Side-chain changes in a minibinder against a bacterial PqqD family protein

The target, a bacterial PqqD family protein, had this sequence: MDFLDCCYQKDQSVVSRKIADEIILVPIRKNVGDLESIYTLDEIGAKIWELVDGKRKMKEIKNVLLEEFDVTEEQVVSDMKDFIGQLEVMGGIKLIVEK

The 79-residue minibinder started as: PSDREIMEMLFEEIEELEERAKKTKDEEVRELAYIYYVAAYILLKVVENNPEKESQKRIEEFIFLAKYLVADARELLDN

Here is the predicted structure of the unmutated complex.
């Protein structure tokens, strides 16, 4: 399946909280006590995280990012792939295959 | 109180909340409380395991966040 046609939903194995102007992700499935187990999202990453809702395709999220940020489509898609991949590895999101 | 003293108090509160969650019959409340106090525990362990002072503001942010997560878990179990 092409990345832009994929749809993801959040998983309970990651707790997210906003503090100041950042979103902090805490994975709870692994018993890890170092700084690399905690993720701090920048403005674009926070926006992607907020838009993952089990209904929007990655193409729709891409279009929102292109409208709200001064970025190129190529860079946005690359950054989204990297970010989504990291979230999948930590277990924070799941690909929805029943579409 | 010092950061260490605050963390010790939070670790003790987490142990209390874990014991209370074991006695809670509402599965959804128990599972949500677990998520919150475990996330708080992980944040505190990150602080405890990283003695270098590369970011004092970050350390204080993690302790602050752990405190709120513990409060969230307590609120769930109190209702």
């Amino acid at each position: 399946m092409d990345f832009l046609d994929c749809c993801y939903q959040k998983d309970q194995s990651v707790v997210s909280r906003k503090i100041a102007d950042e979103i902090i992700l805490v994975p709870i499935r692994k018993n890890v006590g170092d700084l690399e187990s905690i993720y701090t999202l920048d403005e674009i990453g926070a926006k992607i995280w907020e838009l993952v809702d089990g209904k929007r395709k990655m193409k729709e999220i891409k279009n929102v990012l292109l409208e709200e940020f001064d970025v190129t489509e190529e860079q946005v898609v690359s950054d989204m792939k990297d970010f989504i991949g990291q979230l999948e590895v930590m277990g924070g999101i799941k690909l929805i295959v029943e579409k | 109180p010092s950061d260490r003293e605050i963390m010790e108090m939070l670790f003790e509160e987490i142990e209390e909340l874990e014991e209370r969650a074991k006695k809670t019959k509402d599965e959804e409340v128990r599972e949500l409380a677990y998520i919150y106090y475990v996330a708080a525990y992980i944040l505190l362990k990150v602080v405890e395991n990283n003695p270098e002072k590369e970011s004092q503001k970050r350390i204080e942010e993690f302790i602050f966040l752990a405190k709120y997560l513990v409060a969230d878990a307590r609120e769930l179990l109190d209702n």

The site consisted of strands and loops with a hydrophobic surface formed by target Val15, Ile19, Ile24, Val26, Ile28 and Ile38, alongside the charged Arg17 and Glu22. The binder addressed it with helix 2, mainly through aliphatic side chains, and with helix 3, through hydrophobic contacts and salt bridges. All structures and binding effects described here were computed, and none was measured.

The first mutant, F62I, replaced a helix 3 phenylalanine that rested against target Ile38. Predicted binding was weaker than for the starting design, which remained the incumbent, the best design so far. The mutant could not be placed reliably; a smaller, branched side chain may have filled the space less well than the ring.

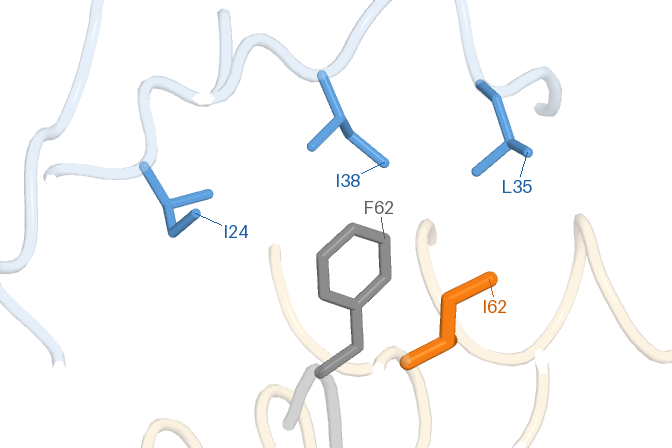
F62I, with the old side chain in gray, the new one in orange, and target Ile24, Leu35 and Ile38 in blue. Here and below, any dashes link polar atoms that lie close in one sampled model; some don't hold up in repeat predictions, and the text doesn't count them.

E61F changed the neighboring glutamate, which touched target Ile19 and lay near the like charge of target Glu22. The calculation disfavored it and gave no dependable pose. Removing an apparent repulsion was not enough, perhaps because the glutamate also helped its own helix.

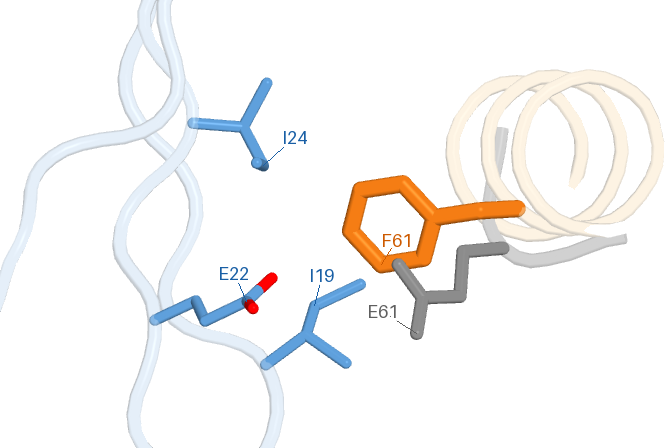
E61F beside target Ile19, Glu22 and Ile24.

N49E put a negative charge on helix 2, where Asn49 had no consistent contact with the target. The result was a predicted loss. The binding mode was uncertain, and the contacts offered no explanation.

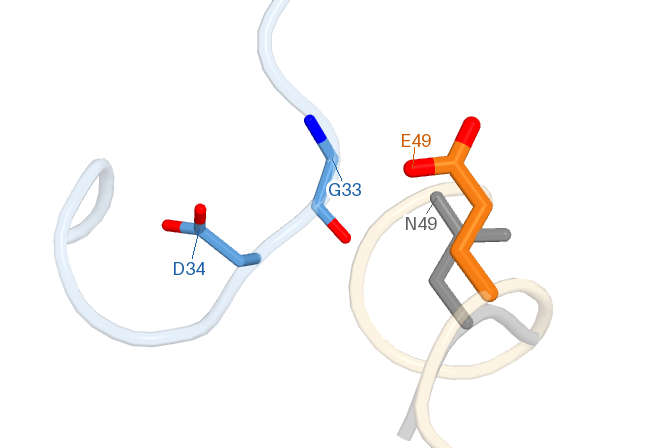
N49E, overlaid on the earlier pose, near target Gly33 and Asp34.

In A39I, isoleucine replaced a helix 2 alanine that sat against target Val15 and Val26. This was predicted to diminish binding, and no clear arrangement of the complex emerged. The helix probably lay too close to the target here to accept a branched side chain.

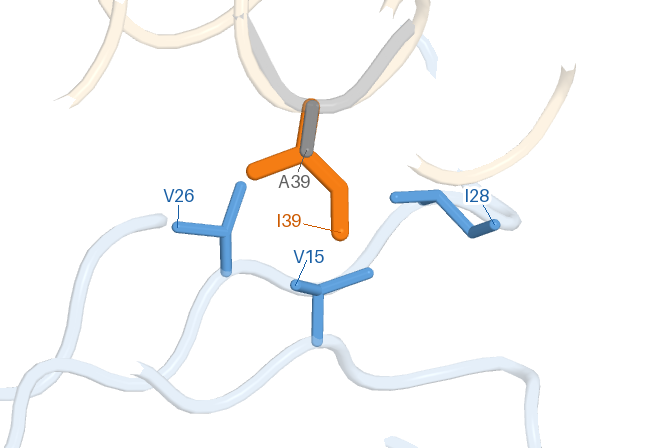
A39I, overlaid on the earlier pose, with target Val15, Val26 and Ile28.

K45L exchanged a helix 2 lysine, which had no regular partner on the target, for leucine. Predicted binding weakened, and the placement was doubtful. No lost contact accounted for this, though a lysine can matter to the binder's own charge balance.

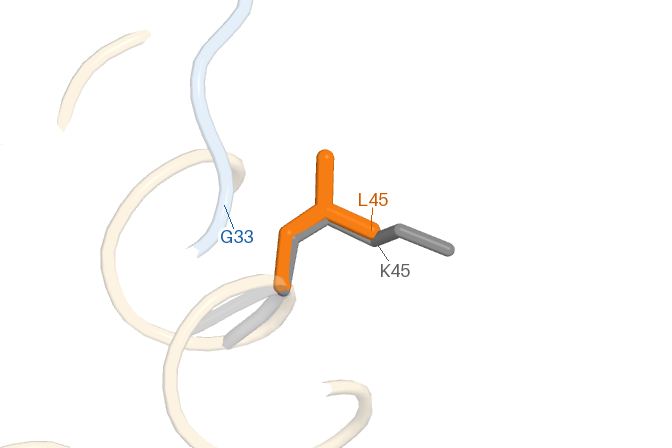
K45L, overlaid on the earlier pose, near target Gly33.

A39F put an aromatic ring in place of the alanine facing target Val15 and Val26. It was disfavored by the calculation, with no trustworthy pose. Together with the isoleucine result, this suggested little room for more than a methyl group.

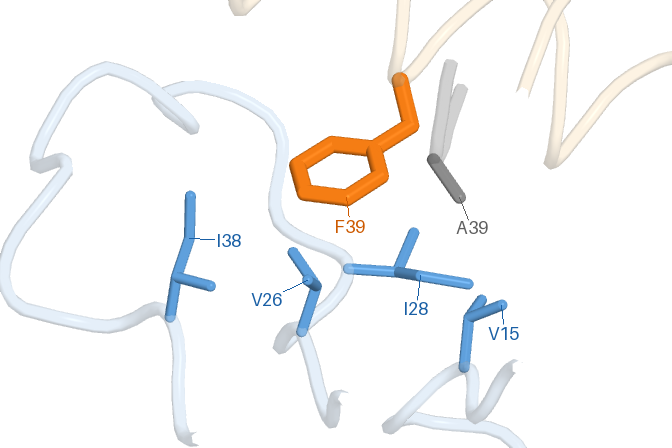
A39F among target Val15, Val26, Ile28 and Ile38.

V46M lengthened a helix 2 side chain that leaned on target Ile38. A predicted loss followed, and the new contacts could not be assigned. Long, flexible methionine may have fitted this spot less well than compact valine.

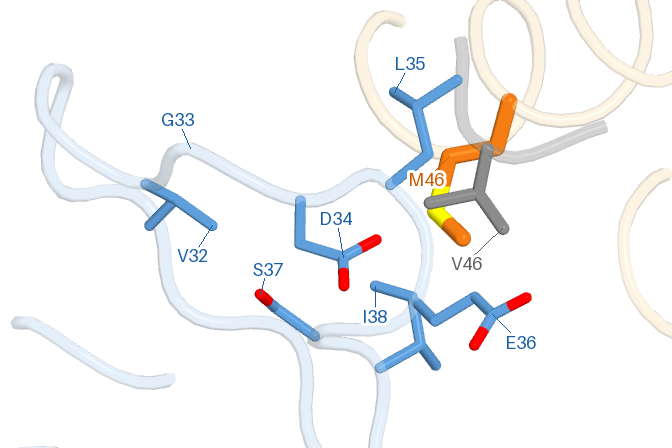
V46M beside the target stretch from Val32 to Ile38.

The next mutant combined I35L, V46A, R58M and F62I. Binder Ile35 had touched target Gln12 and Ile28, binder Val46 and Phe62 had shared target Ile38, and binder Arg58 had formed a salt bridge with target Glu22. Predicted binding was weaker and the complex poorly defined. F62I had been unfavorable alone, but the cost could not be divided among the four changes.

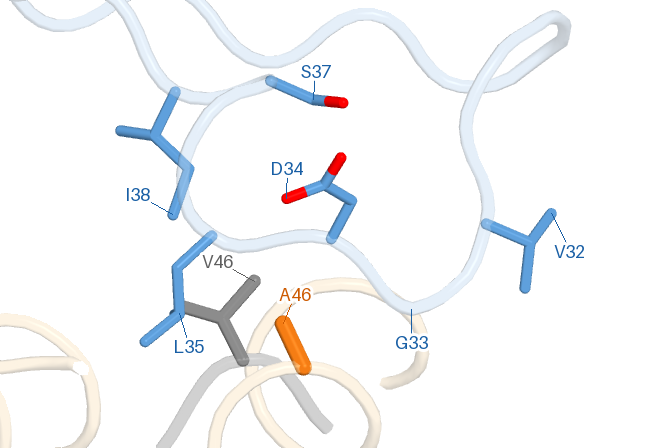
V46A, one of the combined changes, with target residues including Leu35, Ser37 and Ile38.

V38R placed arginine on helix 2, where valine had contacted target Ile28. It brought a large predicted gain and became the incumbent. Binder Arg38 lay against the same isoleucine, so the contacts did not explain the size of the effect. Plausibly its aliphatic stem preserved the hydrophobic contact while its charged tip reached water.

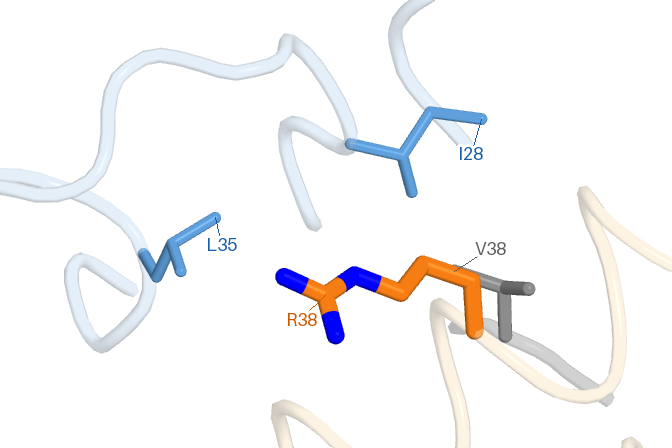
V38R with target Ile28 and Leu35.

With Arg38 carried forward, Y68M replaced a helix 3 tyrosine that made no persistent target contact. Predicted binding was essentially unchanged, and the incumbent stayed. Methionine found no partner either, consistent with a position outside the interface.

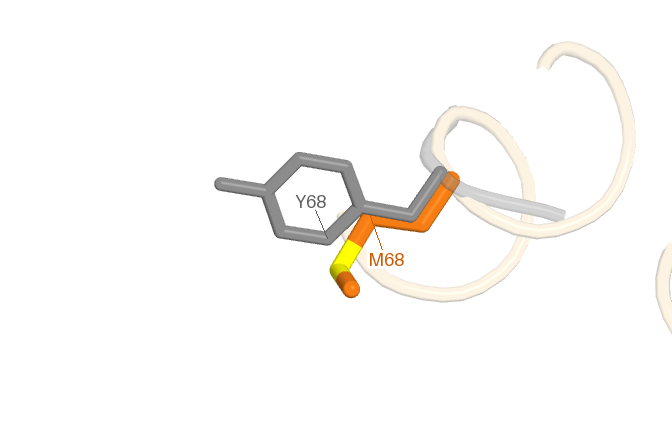
Y68M, with no target residue close enough to be drawn.

L32N, I35Y, V46N and D72E came together. Binder Leu32 had grazed target Gln12, binder Ile35 had met target Gln12 and Ile28, binder Val46 had lain against target Glu36 and Ile38, and binder Asp72 had paired with target Arg17. The calculation strongly disfavored the set and did not settle on a pose. Making two hydrophobic positions polar was a possible cause, but no change was isolated.

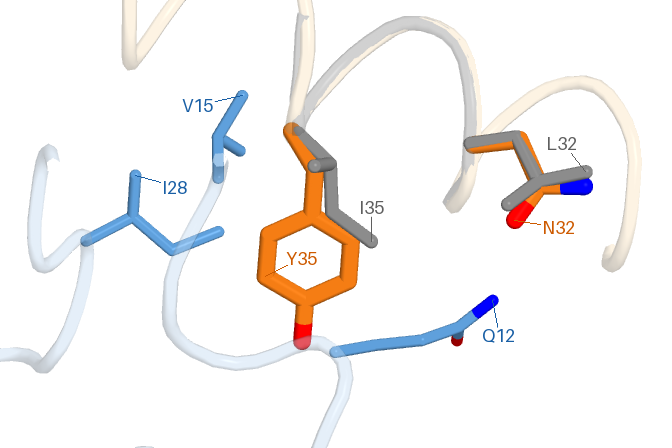
I35Y and L32N, overlaid on the earlier pose, with target Gln12, Val15 and Ile28.

L43M altered the helix 2 leucine that spanned target Val26 and Ile38. Predicted binding was far weaker, with no reliable geometry. Since methionine is also hydrophobic and similar in size, leucine's branched shape seemed to matter.

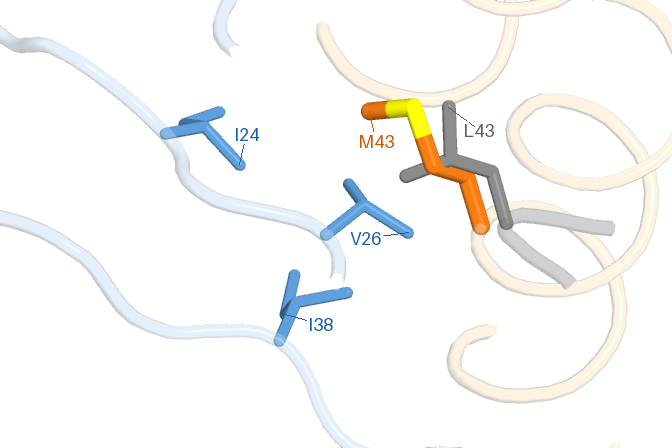
L43M with target Ile24, Val26 and Ile38.

L43R introduced a charge at the same contact with target Val26 and Ile38. The predicted loss was large, and the binder's position was unresolved. Arginine lacks leucine's shape and would probably be costly to desolvate against these nonpolar residues.

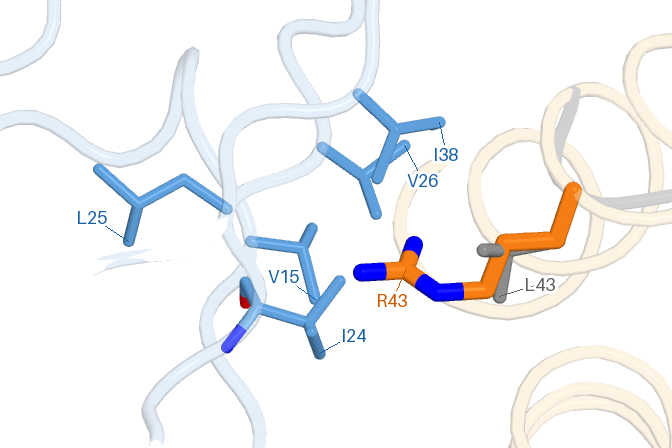
L43R, overlaid on the earlier pose, with target residues including Ile24, Val26 and Ile38.

E61K reversed the charge of the helix 3 glutamate touching target Ile19. It was predicted to diminish binding. Binder Lys61 reached target Ile19 and Ile24 and formed a salt bridge with target Glu22, but binder Arg58 lost its own bridge to that residue. The lysine apparently displaced an existing ion pair, and, like phenylalanine, it may have removed something the glutamate gave the helix.

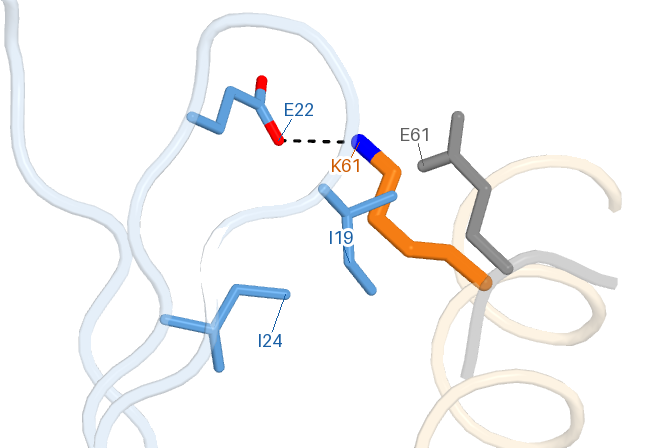
E61K with target Ile19, Glu22 and Ile24.

L43Y substituted tyrosine for the leucine lying on target Val26 and Ile38. This was heavily disfavored by the calculation, which found no convincing placement. With flexible, charged and aromatic replacements all costly, a close steric fit to leucine was the simplest reading.

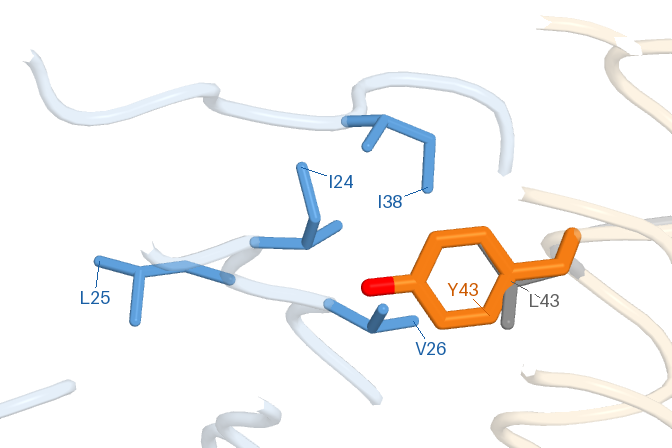
L43Y, overlaid on the earlier pose, with target Ile24, Leu25, Val26 and Ile38.

F62V shortened the helix 3 side chain in contact with target Ile38. Predicted binding fell sharply, and the pose was uncertain. As with isoleucine, a small beta-branched residue probably lacked the ring's reach and suited a helix less well.

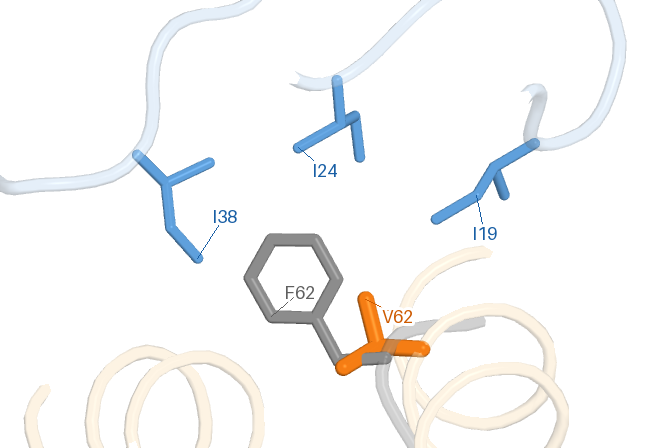
F62V with target Ile19, Ile24 and Ile38.

Another mutant carried Y41R on helix 2 with F64L, Y68M and L69D on helix 3. Of the old residues, only Leu69 had steadily touched the target, at Arg17. The combination was favored by the calculation and became the incumbent, with all four changes kept. Binder Asp69 formed a salt bridge with target Arg17, while the other three still had no regular partner. Elsewhere, binder Arg58 gained a hydrogen bond to target Thr40 and binder Phe62 reached target Ile19, while binder Ala39 left target Val15 and Val26 and binder Leu43 left target Val26. The new charge pair was an attractive explanation, but L69D was never tested alone.

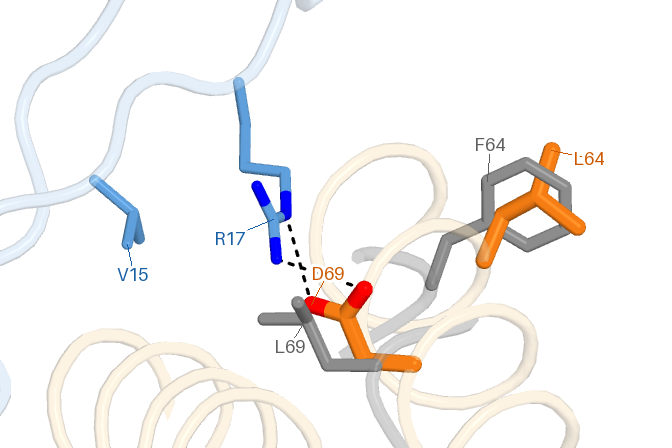
L69D and F64L with target Val15 and Arg17.

E54L changed a binder loop glutamate that had no lasting target contact. Predicted binding stayed about the same, so the change was not kept. Binder Leu54 met target Leu35, binder Tyr34 met target Ile28, and binder Arg38 hydrogen-bonded to target Asn31 and the backbone of target Lys30. These additions may have been offset, since binder Arg58 lost its bond to target Thr40 and binder Phe62 came away from target Ile38.

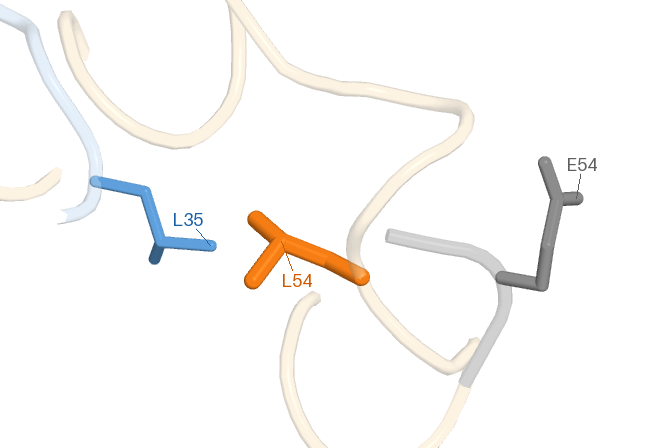
E54L near target Leu35, with the earlier binder overlaid on the new pose.

L65A trimmed a helix 3 leucine that by then rested on target Ile19. It was predicted to boost binding and became the incumbent. Binder Ala65 only brushed that isoleucine, but binder Phe62 gained target Ile24, binder Glu61 moved from target Ile19 to Ala20, and target Ile28 exchanged binder Ile42 for binder Tyr34. Removing bulk may have let the helices settle more comfortably against the strands.

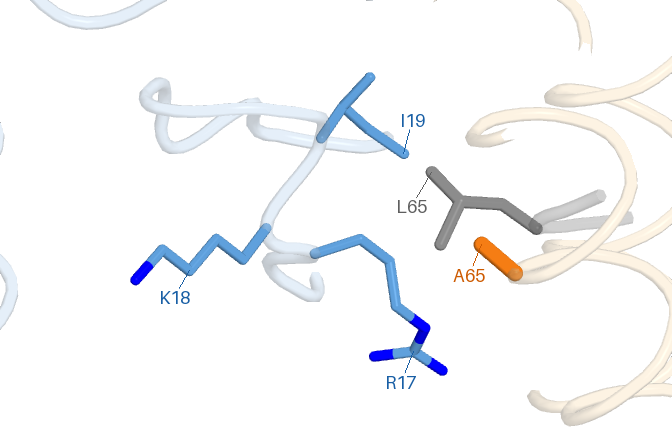
L65A with target Arg17, Lys18 and Ile19.

The best design overall carried V38R, Y41R, F64L, L65A, Y68M and L69D. Its predicted binding was far stronger than at the start, and its interface was modelled with confidence. Its sequence was: PSDREIMEMLFEEIEELEERAKKTKDEEVRELAYIYYRAARILLKVVENNPEKESQKRIEEFILAAKMDVADARELLDN

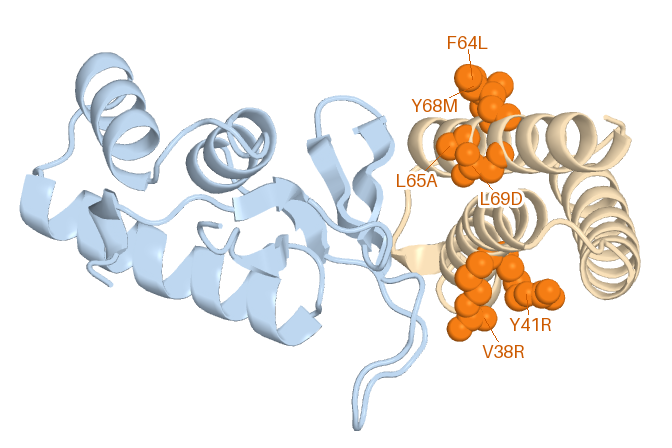
The final complex, with the target in pale blue, the binder in pale orange, and side chains that differ from the start as orange spheres.

Taken together, the predictions favored a closely fitted hydrophobic face with complementary charges. On binder helix 2, Tyr34, Ile35 and Arg38 gathered around target Ile28, with arginine much preferred to valine. Binder Ile35 also touched target Gln12, binder Ile42 covered target Val26 and Glu36, and compact binder Val46 met target Ile38. On helix 3, the preferences were an aromatic Phe62 across target Ile19, Ile24 and Ile38, a small residue at 65, and glutamate at 61 beside target Ala20. A positive binder Arg58 answered target Glu22, and a negative binder Asp69, supported only as part of a combination, answered target Arg17.

The predictions argued against enlarging binder Ala39, lengthening Val46, shrinking Phe62, or putting phenylalanine or lysine at 61. They argued strongly against replacing binder Leu43, even though it was not among the final design's main contacts. Binder Lys45 and Asn49 were also better left alone in the changes tried, so the lack of a target contact did not guarantee that a position was free to vary.